Side-chain variants of a minibinder against Plasmodium LSm8

A lone tyrosine stands among the leucines and isoleucines that line the strands of this binding site. It belongs to the target, the U6 snRNA-associated Sm-like protein LSm8 of Plasmodium, here paired with a 65-residue minibinder. Every structure and outcome below is computed, and none has been confirmed by experiment.

Target sequence: MTSINIESYLENEILVITNDSRIFTGKLKGFDQTTNIILGNCYERIYKESLEKISLGLYIIRGDTVTLIGEIDEDVDKNILHHKIKPETLKPIVH

Starting binder: MEKMYLYYVYLKFYDKGLFRFDIYFDENNLIYFIDIIDKNGKIIKRIVFKDGDGKYNPNIIIDLN

This is the structural model for those sequences.
Amino acid sequence: MTSINIESYLENEILVITNDSRIFTGKLKGFDQTTNIILGNCYERIYKESLEKISLGLYIIRGDTVTLIGEIDEDVDKNILHHKIKPETLKPIVH
Amino acid sequence: MEKMYLYYVYLKFYDKGLFRFDIYFDENNLIYFIDIIDKNGKIIKRIVFKDGDGKYNPNIIIDLN
């Protein structure tokens, strides 16, 4: 059985990905039973050649758009390279 | 010939530890899928945003449980 416990993320810095491929970070300030989310000091992450952040302040994310929620480890996050990585081109199966 | 771009982040799931999330974007900055990778480098789950006809699978992952 899978359960969702967003309450454990209160006041923590979280990352939210929505079903339209947008990515938000911010401090979880509130939520409701349909996963509507209130983020404080919210930034939207735009991954171009490198990571760009757009400040949104206090921001509300509609619960019906939420796909992924997780807590950011700020020390780890600031030490990784946020650059576009070009994986190998997908190949058909040979044989 | 499709091109994908990869970005990754690390996310903590309370009481579960740290996981790497490899986010694969298409040329239009839309997510194809996200691979969730454990500390041993194994892909333990894939969140599919595009599924054949480009539809999303809503409400897939909020908790790795």

The binder's first strand forms backbone hydrogen bonds from L6 to target I85 and from K12 to target E71, while binder Y7 and F25 rest against the tyrosine, target Y47. Each candidate is made from, and compared with, the best design so far, called the template.

The first candidate combines Y56L and N65G and scores level with the template. These loop positions give up their contacts with target N19 and T2, respectively, while binder Y24 reaches target L90. The lost contacts appear dispensable or offset, and the template stays.

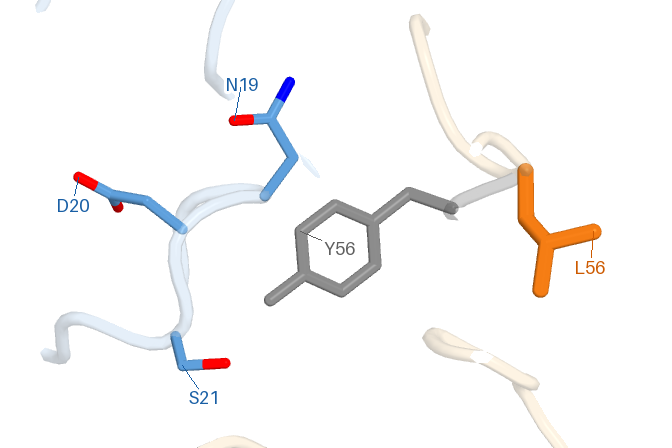
Y56L near target N19, D20 and S21, with the old side chain gray, the new one orange and target residues blue. These views use one predicted model apiece and draw its polar contacts as dashes; a bond that most other predictions lack is treated as absent in the text.

I23W, in the second strand, ranks far worse. The binder's isoleucine only grazes target I17 and I23, whereas tryptophan presses against both, as well as target L15 and Y47. Binder F25 loses its contact with Y47, suggesting that the large indole crowds a neighbour even on a suitably hydrophobic surface.

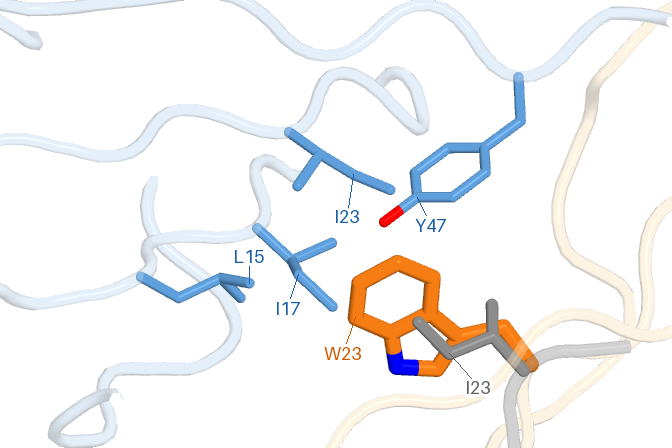
Binder I23W beside target L15, I17, I23 and Y47.

Together, M4F, F13I and F49L leave the ranking about unchanged and are not kept. Loop position 4 leaves target L90, strand position 13 loosens against target G70, and loop position 49 keeps target T67 but loses I17. Binder Y14 gains a backbone hydrogen bond to target Y9, while the hydrogen bond to target Y47 and salt bridge to target E71 disappear. Gains and losses may cancel.

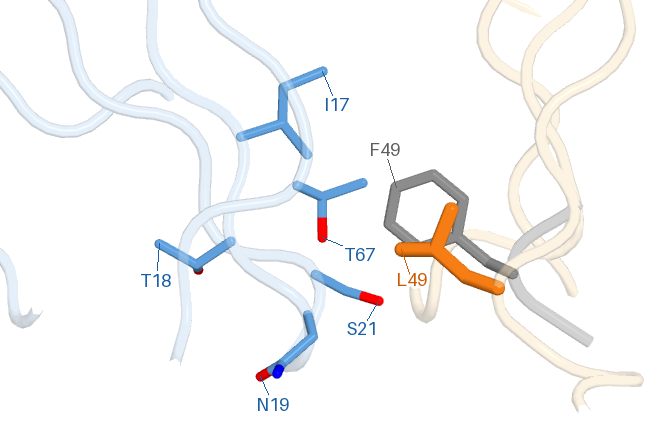
F49L with target I17, T18, N19, S21 and T67.

D63S, in the fifth strand, ties with the template, which is retained. The aspartate only brushes target T2 and I4, and serine finds no lasting partner, so this charge seems to contribute little.

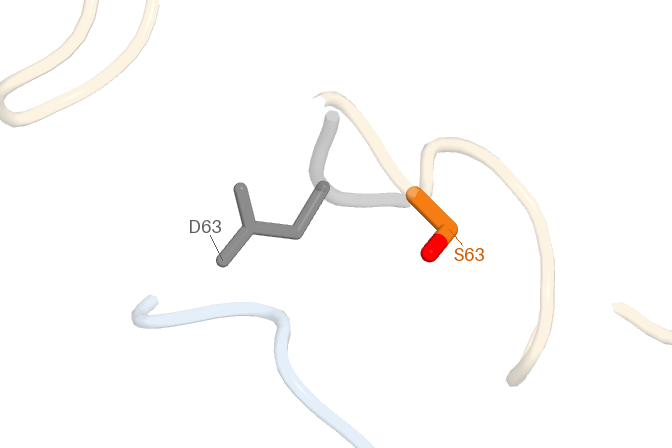
D63S, with the old binder laid onto the new pose and no target residue close enough to draw.

Y56I scores about the same as the template and is set aside. Isoleucine scarcely reaches target N19, on which the tyrosine rests. As with the earlier leucine, the loop appears not to need an aromatic ring here.

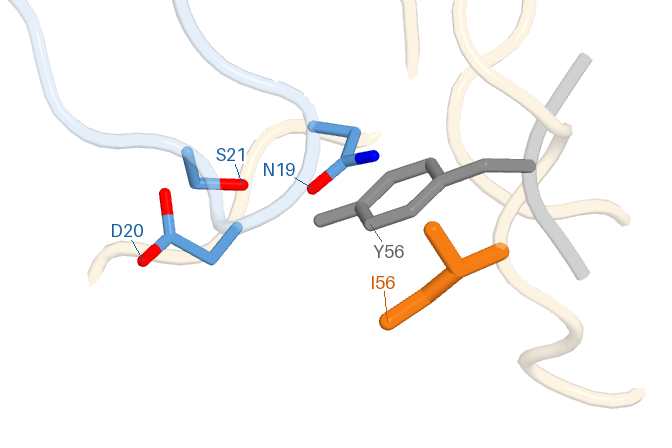
Y56I near target N19, D20 and S21.

I31H underperforms heavily in silico. The loop isoleucine lies against target S21 and hydrogen-bonds to it through the backbone. With histidine, the binder cannot be placed reliably, so its new contacts are unknown. A flat, polar ring may be a poor substitute for the branched hydrocarbon.

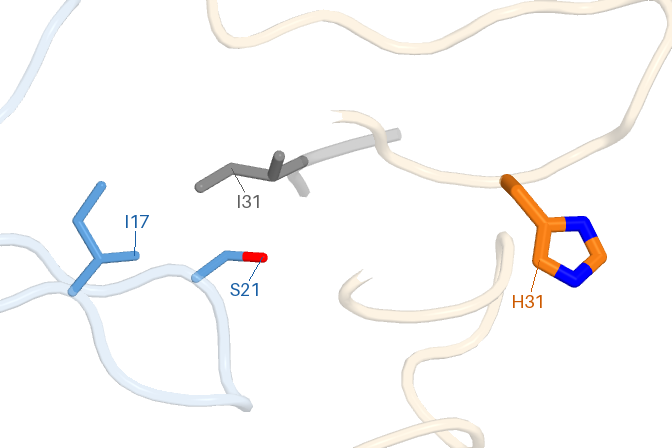
I31H laid onto the earlier design's pose, with target I17 and S21.

F13I alone comes out ahead in the prediction and becomes the template. Phenylalanine in the first strand covers target G70, whereas isoleucine lightly touches target Y9, I69 and G70. Neighbouring binder Y14 now meets target Y9 and forms a backbone hydrogen bond to it, although binder K12 loses its salt bridge to target E71. The smaller side chain may let the adjacent loop settle, a benefit apparently masked earlier by M4F, F49L or both.

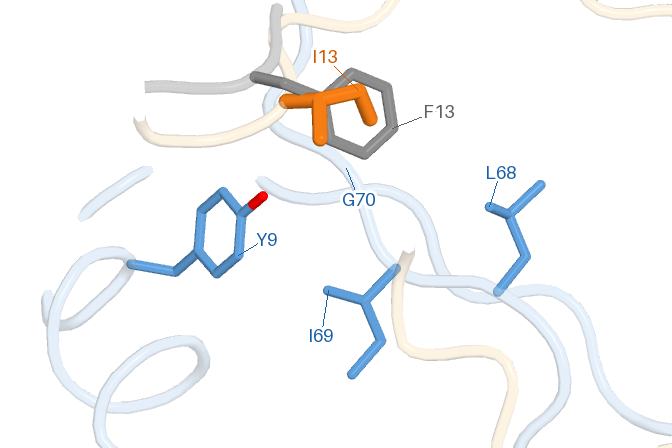
F13I beside target Y9, L68, I69 and G70.

L18G scores far below the new template. Neither residue at this second-strand position holds a steady contact with the target, so direct contacts do not explain the drop. The pose shifts, and binder Y24 meets target L90. Glycine is flexible and favors strands poorly, so it may weaken the binder's own fold.

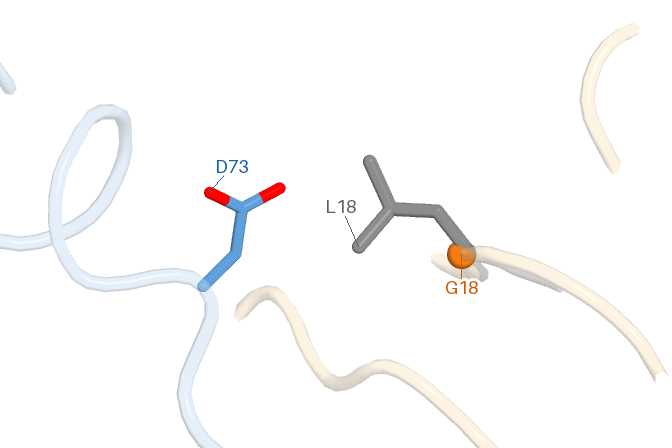
L18G with target D73.

With N29D, K55H and P58T, all in loops, the candidate ranks alongside the template without replacing it. Position 29 loses a faint contact with target Y47, and position 55 one with target N19. Unlike proline, threonine has a backbone NH, and T58 forms backbone hydrogen bonds with target V66 and T67, while binder N57 bonds to the backbone of target D64. The added bonds bring no net gain in this combination.

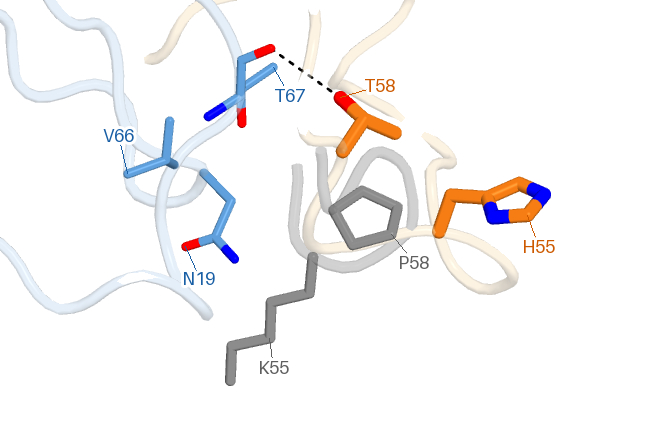
P58T and K55H near target N19, V66 and T67.

Pairing Y14P with I60T makes no clear difference to the score, and neither is kept. Proline preserves the loop's packing against target S8 and Y9 but loses the backbone hydrogen bond to Y9. In the fifth strand, threonine gives up a marginal contact with target T67.

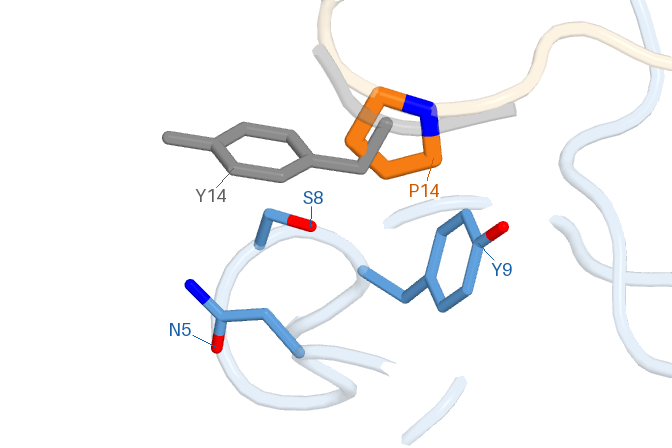
Y14P beside target N5, S8 and Y9.

The candidate carrying L11F and I34V is far inferior by the score. In the template, first-strand L11 nestles against target L15, G70 and I72, and third-strand I34 skims target I17 and L68. The variant has no dependable pose. Phenylalanine may be too bulky for the leucine's niche, though this pair does not separate the two mutations.

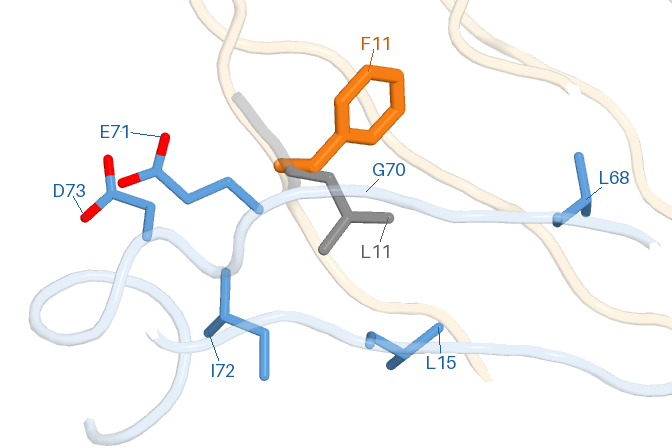
L11F among target L15, L68, G70, E71, I72 and D73.

I13L, I34V and N59P together outperform the template in silico, and all are carried forward. Leucine keeps the light contacts of position 13, while valine withdraws from the target. Where the loop asparagine only grazes target V66 and T67, proline sits against target N19 and T67. Binder N57 gains a hydrogen bond to N19, and binder K12 a salt bridge to target D73. Proline may brace this loop, but no mutation is isolated. The presence of I34V here makes L11F the likelier cause of the preceding drop.

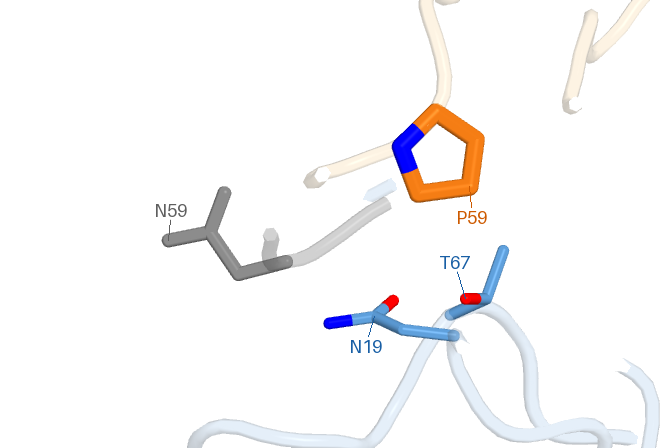
N59P with target N19 and T67, the old binder laid onto the new pose.

A candidate with L6K, Y14P and Y32H ranks far worse. Lysine keeps the packing and backbone bond with target I85 but loses target P87. Proline retains only its packing on target Y9, and third-strand position 32 has no stable contact in either form. Binder N57 and P59 also release target N19. A charge may suit the nonpolar surface around position 6 poorly, but any of the three could contribute.

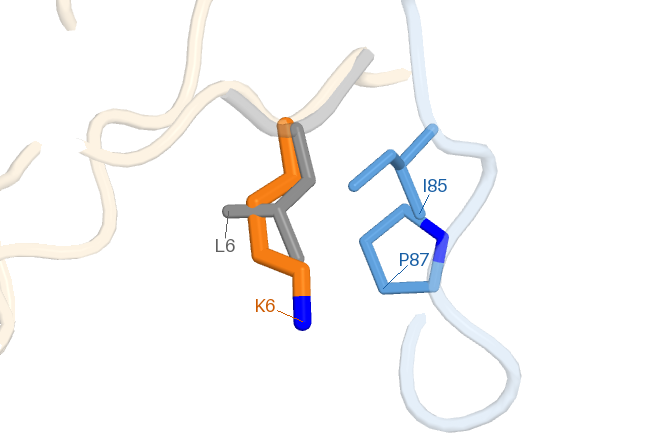
L6K beside target I85 and P87.

M1Q, L6F and F25W come out behind in the prediction. The binder's first residue trades target K91 for a glancing touch on T89. F6 still meets target I85 but loses the backbone bond to it and the contact with target P87, while second-strand W25 adds target I23 to Y47. Binder Y5 and Y7 lose contacts along target H82 to K84, suggesting that the larger rings disturb the fit of that target loop.

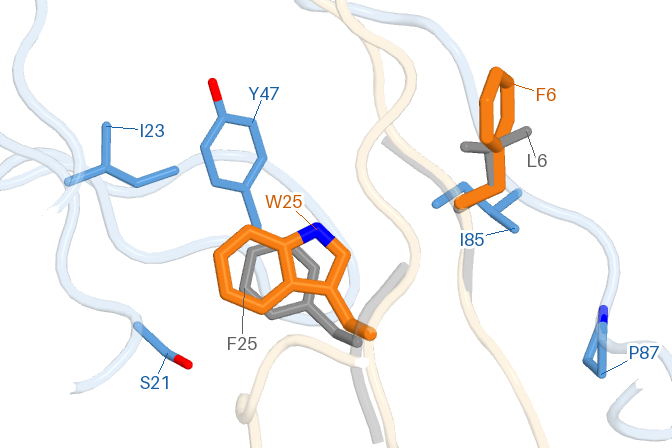
L6F and F25W with target S21, I23, Y47, I85 and P87.

E2K with Y14P scores below the template. The charge reversal removes a faint loop contact with target K91. Proline loses target N5, S8 and the backbone bond to Y9, and binder N57 loses its bond to target N19. Since Y14P is tolerated alongside I60T on an earlier template, where it keeps target S8, any cost of proline seems to depend on context.

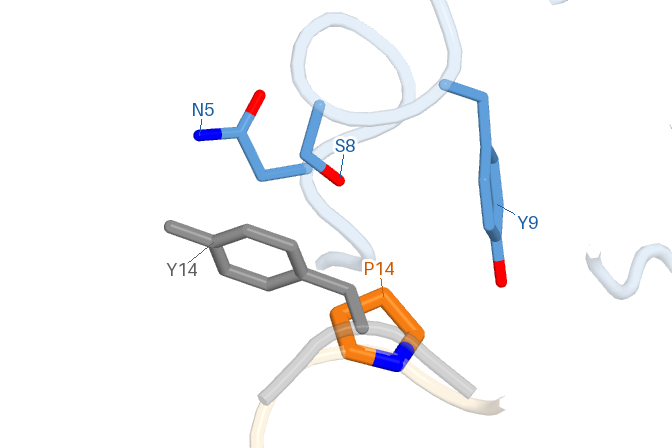
Y14P near target N5, S8 and Y9.

Y7L with Y14S is superior by the score, and both are kept. In the first strand, leucine retains target Y47 and H82 but gives up H83, K84 and a hydrogen bond to the K48 backbone. Serine replaces ring packing with hydrogen bonds to target S8 and the backbone of N5, and preserves the backbone bond to Y9. Binder V9 moves from target L15 to I80, binder F25 moves from target Y47 to K84, and binder N29 bonds to K84. A small hydroxyl side chain plausibly suits the start of the target helix, though the two mutations cannot be credited separately.

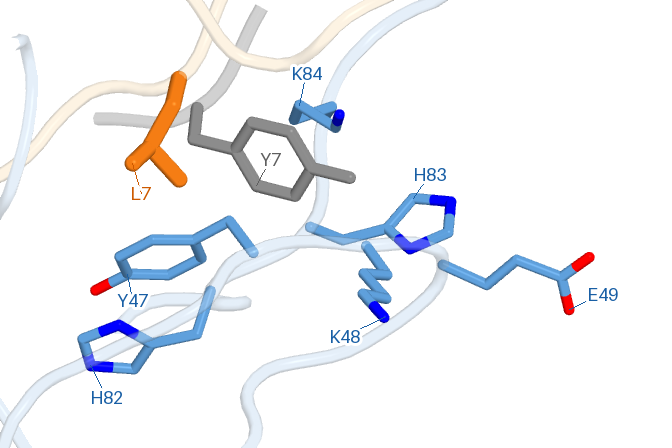
Y7L among target Y47, K48, E49, H82, H83 and K84.

This candidate is the best of the series. Carrying Y7L, F13L, Y14S, I34V and N59P, it ranks far better than the start, and its interface is predicted with confidence.

Final binder: MEKMYLLYVYLKLSDKGLFRFDIYFDENNLIYFVDIIDKNGKIIKRIVFKDGDGKYNPPIIIDLN

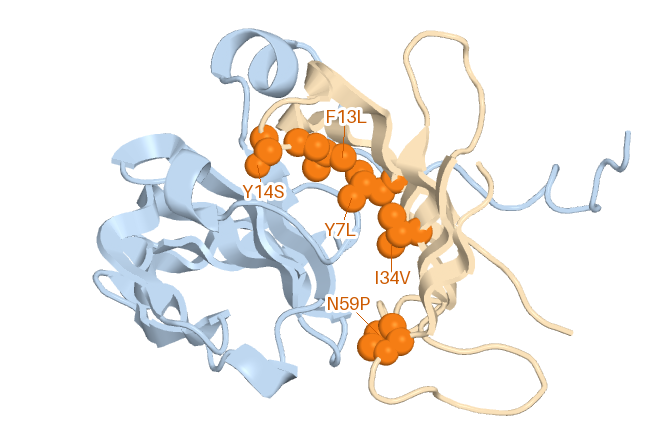
The final complex, with the target pale blue, the binder pale orange and side chains that differ from the start as orange spheres.

Against this target, the predictions favor a first strand secured by backbone bonds from binder L6 to target I85 and from binder K12 to target E71. Between them, binder L7 meets target Y47, binder Y8, V9 and Y10 gather around target I80, and binder L11 covers target L15, G70 and I72. Hydrophobic side chains continue across the site, with binder F21 on target L68, I31 on target S21 and F49 on target I17 and T67. An aliphatic residue is preferred to phenylalanine at binder position 13. Leucine at 7, serine at 14, valine at 34 and proline at 59 are favored within the combinations tried, while positions 56 and 63 appear permissive.

The predictions disfavor tryptophan at binder position 23, histidine at 31 and glycine at 18. With less certainty, because other mutations accompany them, they also disfavor larger rings at 6, 11 and 25, lysine at 6 and, in some settings, proline at 14. Overall, they favor moderately sized side chains that preserve the backbone hydrogen bonds over added bulk.